# Sequence swaps in a minibinder for UPF0178 protein HAL01_06990

The target is UPF0178 protein HAL01_06990, from Bacillaceae.

Target sequence: MIFVDADSCPVTDQIIKIAGEYNQGVTLVKSYAHYSVKPLPEHVKVIYVDQEKEATDYRIMRHLTRSDHLITADYGLASLALAKASCVIHPKGFAYEKDTIEQLLQSRYLSSQVRKSGGRMKGPKPYSDEDRRLFTATFTQLLDSL

Starting binder sequence: SNDYDDDDDDDDDDDEEATILALRIIRLIARYMVDLIRDGSDDDEDMQEILDHFESLLSRIAKRFPDSIVRRAAEKALEFIRRYRQ

Folding the sequences together gives this model.
């Protein structure tokens, strides 16, 4: 099952499309703040959670099994999910690894990103078409390997 | 000039982001443990791997933030998990 932390995911439509091409089920987990009556394909389910803090994160962690995968931009949730999920992918197209989390806790990852950007702006870049292409490639490769 | 660029002595910024992540991890683990106890039933094999992972994260956080509220919070969560596992 492909679980999606859907409240802040910019690629939900692509996840649904690609997963459908591979006959993979998708479960979107989101708060009622993002409630939608939009019809969804047969392979997609939605779990709505209360708007209290971390309700989405807890629900995802309780449903994950070792055969499931997670899409999330949340480094905190990803850190926990690495214990349960088979693969955890960021919407920018990289797989989370234990080394990624370790480097973030030691501030090495953020310092490296600042040096790459030449020290201009420290804010995150907007989600780009290139990010979308990389995510599509990474996610398709995951589904091919199943 | 951009004020952000002029303030480039920013080890504090890196520490601040790492602190935010560490506190979020601690809070998520604590919430998970409270709700796990309320449910009262789990698969022991998967649970031990999850708890090993949580202890590893908390131990690394405590080491990274040695004289702070973050260390104390991580150690408190560690103690709670260790008591649960006994």
């Amino acid at each position: 099952m492909i679980f999606v932390d859907a409240d802040s995911c910019p690629v939900t439509d692509q996840i649904i499309k690609i997963a459908g091409e591979y006959n993979q089920g998708v479960t979107l987990v989101k708060s009622y703040a993002h409630y939608s009556v939009k019809p969804l394909p047969e392979h997609v389910k939605v779990i709505y959670v209360d708007q209290e803090k971390e309700a989405t994160d807890y629900r995802i962690m309780r449903h994950l099994t070792r055969s499931d995968h997670l899409i999330t931009a949340d480094y905190g949730l990803a850190s926990l999910a690495l214990a349960k999920a088979s693969c955890v992918i960021h919407p920018k197209g990289f797989a989370y690894e234990k080394d990624t989390i370790e480097q973030l806790l030691q501030s090495r990852y953020l310092s490296s990103q600042v040096r790459k950007s030449g020290g201009r702006m420290k804010g995150p870049k907007p989600y780009s078409d290139e990010d979308r292409r990389l995510f599509t490639a990474t996610f398709t490769q995951l589904l091919d390997s199943l | 000039s951009n004020d952000y660029d002029d303030d480039d002595d920013d080890d504090d910024d890196d520490d601040e982001e790492a602190t935010i992540l560490a506190l979020r991890i601690i809070r998520l683990i604590a919430r998970y443990m409270v709700d796990l106890i309320r449910d009262g039933s789990d698969d022991d094999e998967d649970m031990q791997e999850i708890l090993d992972h949580f202890e590893s994260l908390l131990s690394r956080i405590a080491k990274r933030f040695p004289d702070s509220i973050v260390r104390r919070a991580a150690e408190k969560a560690l103690e709670f998990i260790r008591r649960y596992r006994q």

Every structure and binding outcome described here comes from a computational prediction, and none has been measured.

1. The first mutant makes one swap in the binder's first helix, Y32F. Were the binder to take it on, the predicted result would be an improvement in binding. Tyrosine and phenylalanine both rest against the target's Y58 and M61, so the ring keeps its partners when the hydroxyl goes. The binder also shifts: its R31 gains a hydrogen bond to the backbone of target Q51, while its R27 loses a salt bridge to target E54. A less polar ring may suit this patch, though the gain could also come from the shift. This mutant becomes the parent sequence.

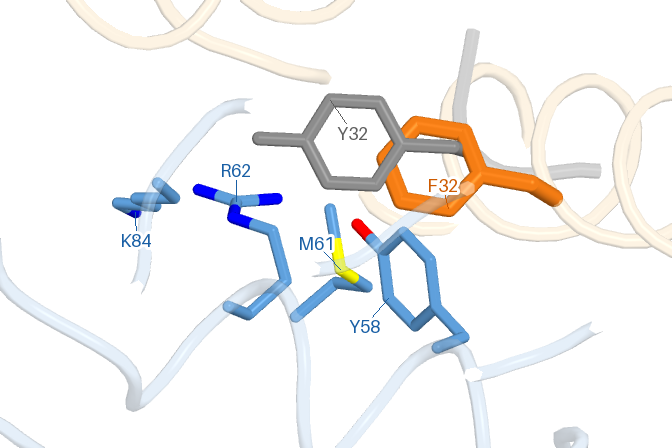
Y32F beside target Y58, M61, R62 and K84, with the old side chain in gray, the new one in orange and the target's residues in blue. Each close-up shows one of several predicted models, with close polar atoms joined by dashes; the discussion ignores those that don't recur across predictions.

2. Relative to the parent sequence, the combination of A18G, I29D, E49N and F65T seems to strongly disfavor complex formation in the model. In the parent, binder I29 lies against target L80, binder E49 forms a salt bridge with target R66, and binder A18 and F65 graze target L105. The mutant cannot be placed reliably, so there are no new contacts to compare. Putting a charge beside a leucine is plausibly costly, and glycine may loosen the first helix, but the effects cannot be separated. The parent stays.

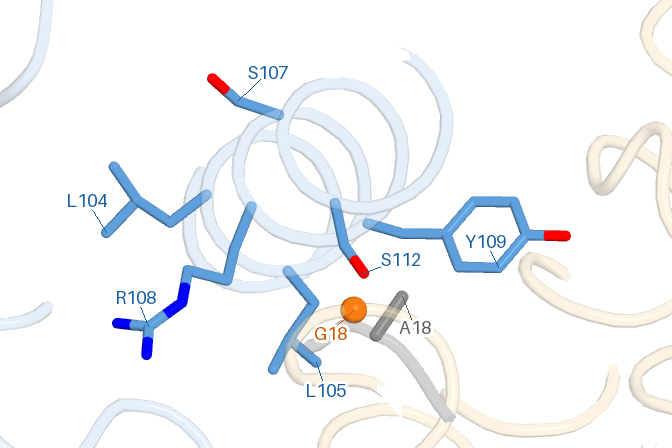
The A18G swap, with target L104, L105, S107 and nearby residues.

3. This mutant combines E17L, I25W, L28S and F65W. Predicted affinity for the target: sharply reduced. In the parent's first helix, I25 meets target S79 and L28 meets target D57 and G76, while binder E17 and F65 make little or no contact. Again the model finds no dependable arrangement for the complex. Tryptophan may be too bulky at position 25, and serine too small and polar at 28, though neither is tested alone. None of these swaps is kept.

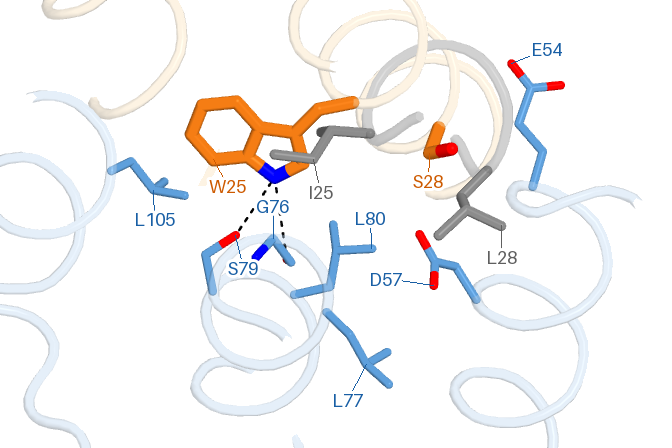
I25W and L28S among target residues including D57, G76, S79 and L80.

4. Modelled binding after D15E, R31E, F54Y and F65L is much weaker. Binder R31 had reached the backbone of target Q51 and leaned on E54 and A55, whereas E31 sits by target Y58 in a shifted complex. On the second helix, F54 had touched target M61 and L80; Y54 leaves M61, touches L80 and A83, and hydrogen bonds to the L80 backbone. Binder E15 and L65 also find new partners, so fresh contacts are no guarantee of a better design. The loss may reflect a poorer fit at 31 or 54, and the parent is retained.

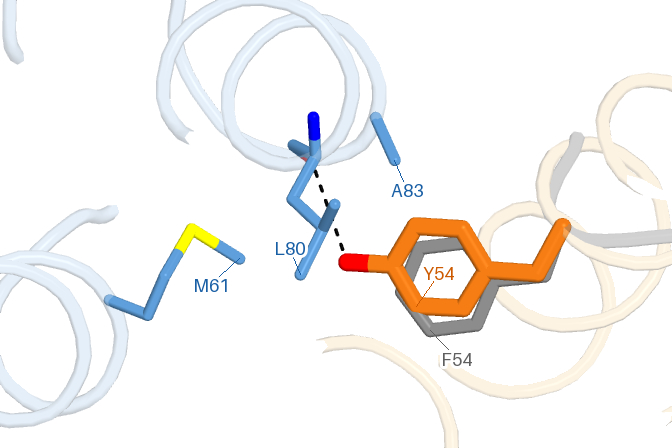
F54Y with target M61, L80 and A83, the old binder superimposed on the new pose.

5. Were the binder to take on Y4D, D6G, D10A and M47F, the expected result would be a large loss of binding. Binder positions 4 and 6 have no lasting contact before or after, and position 10 only brushes target R115 either way. The clearest local change is on the second helix, where M47 lies along target R62 and F47 has no stable partner. A rigid ring may fail to fit where flexible methionine does, but the other swaps could contribute. The mutant is dropped.

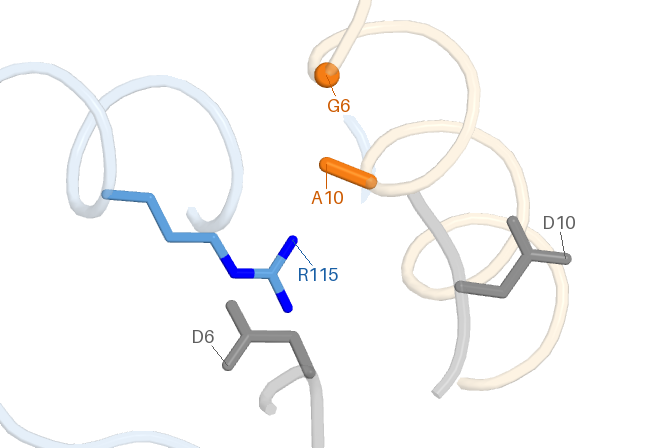
D6G and D10A with target R115, the old binder overlaid on the new pose.

6. Relative to the parent sequence, R38A seems to leave predicted complex formation essentially unaffected. Binder R38, late in the first helix, donates a hydrogen bond to the backbone of target K53, and alanine makes no lasting contact in its place. That bond therefore appears dispensable, perhaps because water can satisfy the backbone about as well. The parent keeps R38.

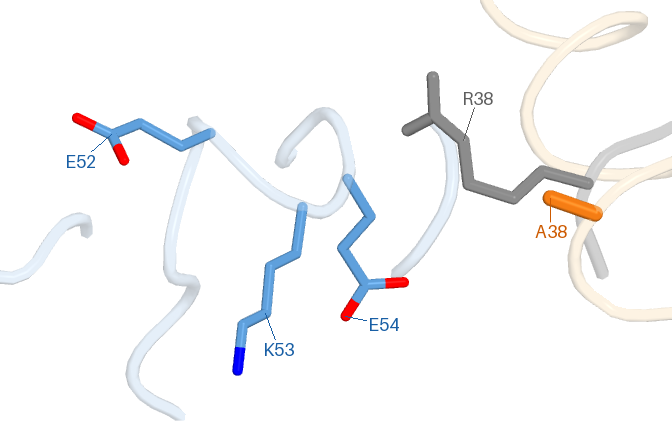
R38A next to target E52, K53 and E54.

7. The next swap is D39E, in the first helix. Computed affinity for the target: about unchanged. Both acids touch target Y58, hydrogen bond to it and form a salt bridge with target R62. The longer glutamate also reaches target R59, while elsewhere binder R24 loses its salt bridge to target D57. These changes may offset each other, or both may matter little. Either acid seems acceptable here, and the parent is left as it is.

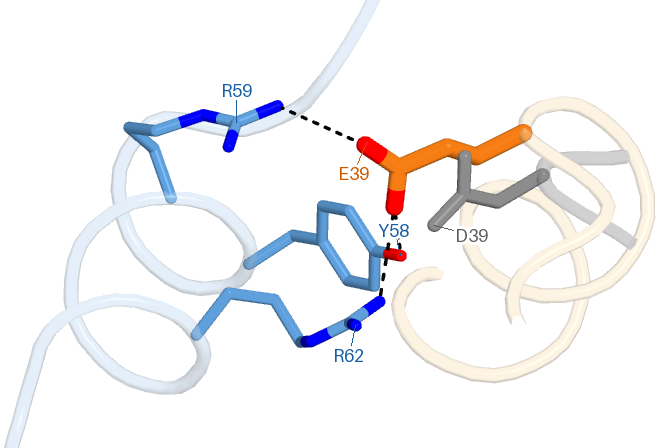
D39E alongside target Y58, R59 and R62.

8. Predicted binding after R24E, L36Y, F65I and P66E is far weaker. Binder R24 forms salt bridges with target D57 and D74, and reversing its charge replaces those attractions with an acid close to D74. Binder positions 36 and 65 remain marginal contacts, and a new salt bridge from binder E66 to target R108 does not rescue the mutant. Repulsion at position 24 is a reasonable explanation, although the swap is not isolated. The parent stands.

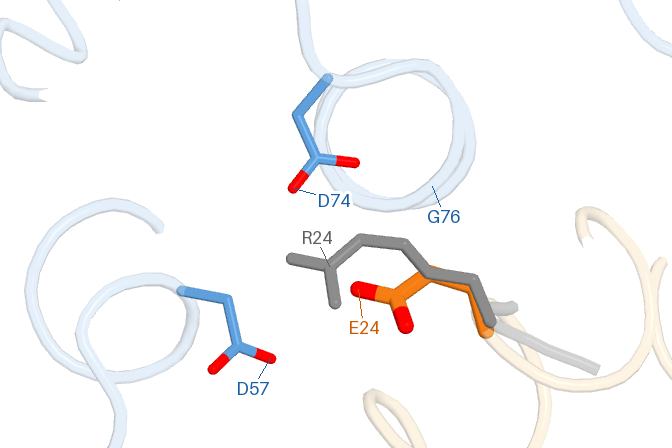
R24E with target D57, D74 and G76.

9. Were the binder to adopt R31Y alone, the modelled result would be a large loss of binding. Arginine hydrogen bonds to the backbone of target Q51 and lies over E54 and A55 in the same loop. Tyrosine loses that bond and settles against target E54 and Y58. The binder shifts, and its D35 and R38 also lose their hydrogen bonds to the loop's backbone. This suggests that a long, flexible side chain at 31 helps seat the helix in a way the ring cannot. R31 stays.

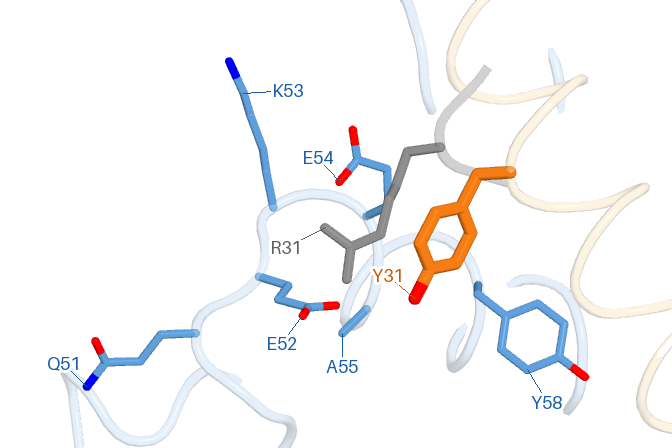
R31Y beside target residues Q51 through A55, along with Y58.

10. Compared with the parent sequence, D6G, A22G, M47R and I50F together are predicted to strongly disfavor complex formation. Binder position 47 again loses its contact with target R62, this time possibly because like charges repel. Binder I50 had touched target M61 and K84, but F50 touches A83 and K84 in a shifted complex. The glycines leave their own contacts much as they were, although G22 could destabilize the first helix. The cause may be shared, and no swap carries forward.

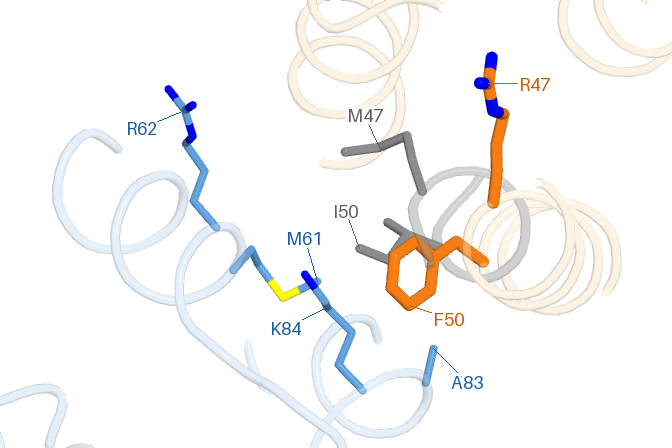
I50F and M47R with target M61, R62, A83 and K84.

11. This mutant carries D10A, D15N, D39E and R60F. Expected affinity for the target: improved. On the second helix, R60 had formed a salt bridge with target E102, while F60 spreads across E102, L105 and Q106. Binder E39 keeps the aspartate's links to target Y58 and R62, and positions 10 and 15 give up only glancing contacts. A ring covering the nonpolar L105 is a plausible benefit, and D39E alone made little difference. Still, removing the acids at 10 and 15 could matter too, so the credit belongs to the set. All four swaps enter the new parent sequence.

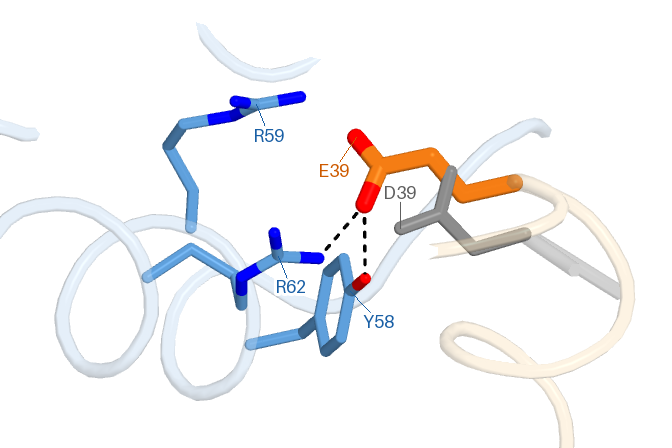
The D39E swap in this mutant, shown with target Y58, R59 and R62.

12. Computed binding after D14Q, M47Q, I50V and F54L is much weaker than for the new parent. Binder D14 had rested on target R108 and S111, whereas Q14 only skims the surface. On the second helix, Q47 loses target R62, and the smaller V50 and L54 both lose target M61. Although those last two swaps look conservative, together they may leave the methionine poorly covered. No single swap can be blamed, and the parent is kept.

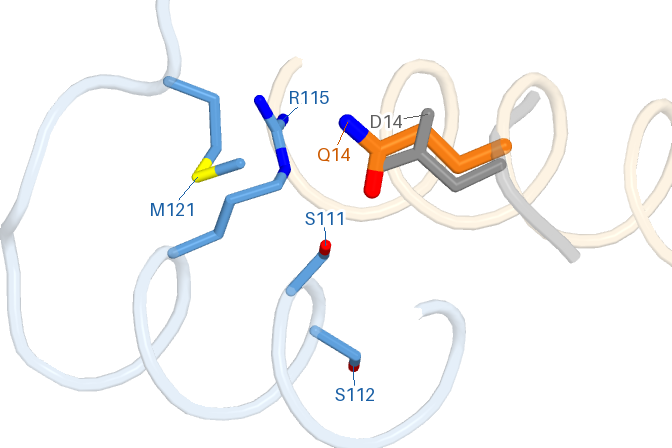
D14Q near target S111, S112, R115 and M121, with the old binder superimposed on the new pose.

13. Were the binder to take on E17L, the predicted result would be no appreciable change in binding. This first-helix position trades a salt bridge with target R115 for a nonpolar contact with target L110, and binder R24 regains its bridge to target D57. The exchange may be roughly even, or position 17 may simply contribute little. E17 remains in the parent.

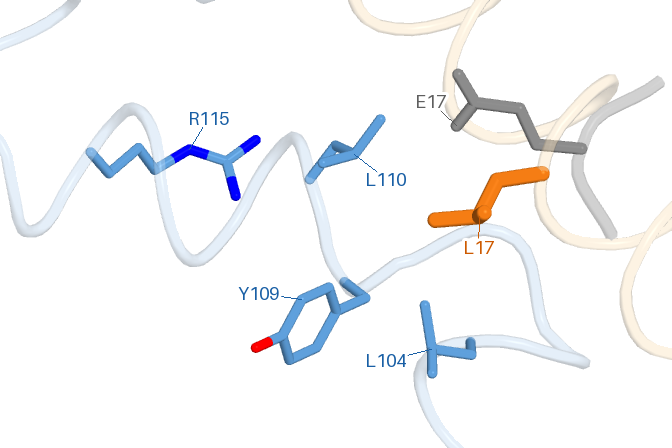
E17L among target L104, Y109, L110 and R115.

14. Relative to the parent sequence, F54N seems to heavily disfavor the modelled complex. The binder's phenylalanine spans target M61 and L80, while asparagine makes only faint contact with L80. Binder R24 gains salt bridges to target E54 and D57, but these do not make up the difference. Because this swap comes alone, it is good evidence that the site favors a large nonpolar side chain. The earlier tyrosine and leucine mutants also lost the M61 contact, which fits a preference for phenylalanine in particular. F54 is retained.

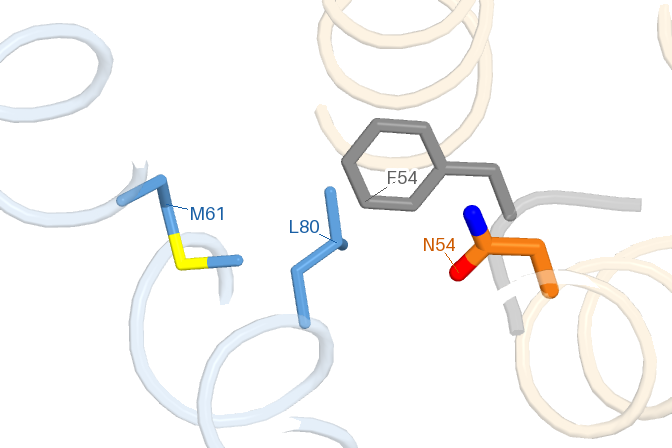
F54N with target M61 and L80.

15. Here the swaps are A10V, D14S, L21Q and E39D, all in the first helix. Predicted affinity for the target: reduced. Binder L21 had nestled among target Y75, L104 and L105, but Q21 hydrogen bonds to target Y109 as the binder shifts. Binder S14 moves to target S112, V10 has no lasting contact, and D39 lacks the glutamate's links to target Y58 and R62. Aspartate made those links in earlier designs, so their loss probably reflects the shift. Giving up the leucine may be what moves the binder, though this mutant cannot establish that. It is set aside.

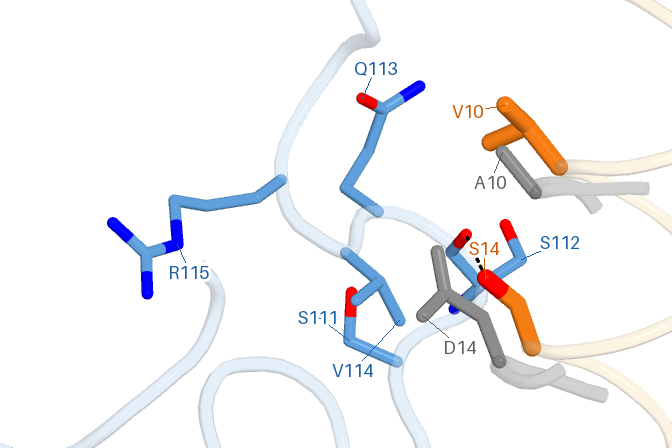
D14S and A10V by target residues S111 through R115, with the old binder overlaid on the new pose.

16. Modelled binding after D11E is about the same. Binder D11, early in the first helix, forms a salt bridge with target R108, while E11 has no consistent partner. Elsewhere, binder L28 picks up a contact with target D57. The lost bridge appears to add little, as is common for charge pairs at the edge of an interface. The swap is not kept.

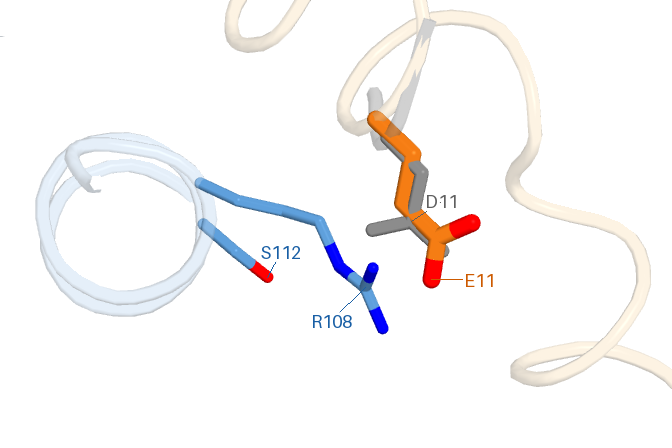
D11E near target R108 and S112.

The best design overall is mutant 11, which differs from the start by D10A, D15N, Y32F, D39E and R60F. It is predicted to bind better than the starting binder, and its interface is modelled with confidence.

Final binder sequence: SNDYDDDDDADDDDNEEATILALRIIRLIARFMVDLIREGSDDDEDMQEILDHFESLLSFIAKRFPDSIVRRAAEKALEFIRRYRQ

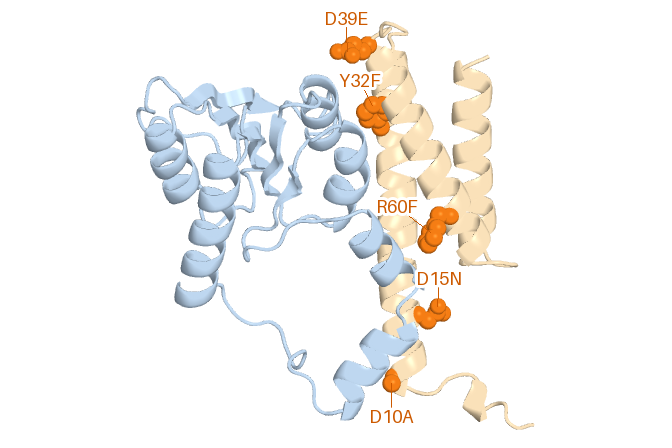
The whole final complex, with the target in pale blue, the binder in pale orange and the side chains that differ from the start as orange spheres.

The predictions favor a binder whose two helices cover the target's Y58, M61 and L80 with well-fitted nonpolar side chains. The firmest evidence is for phenylalanine at binder positions 32 and 54, where single swaps show it outperforming tyrosine and asparagine respectively. Binder I25, L28, I29, M47 and I50 fill out this surface, though they were changed only in combination. Another patch, around target L105, takes binder A18, L21, F60 and I61, with the support for F60 coming from a group of swaps.

Around these patches, the favored design has arginine at binder position 31 against the target loop containing A55, arginine at 24 facing target D74, and an acid at 39 beside target Y58 and R62. Binder positions 11, 17 and 38 each tolerate a swap that removes a polar contact. The predictions argue most directly against tyrosine at 31 and a small polar residue at 54. More tentatively, they argue against acids at 24 or 29, polar residues at 21 or 28, replacing M47 or F65, and any reshaping of the second helix that pulls it away from target M61.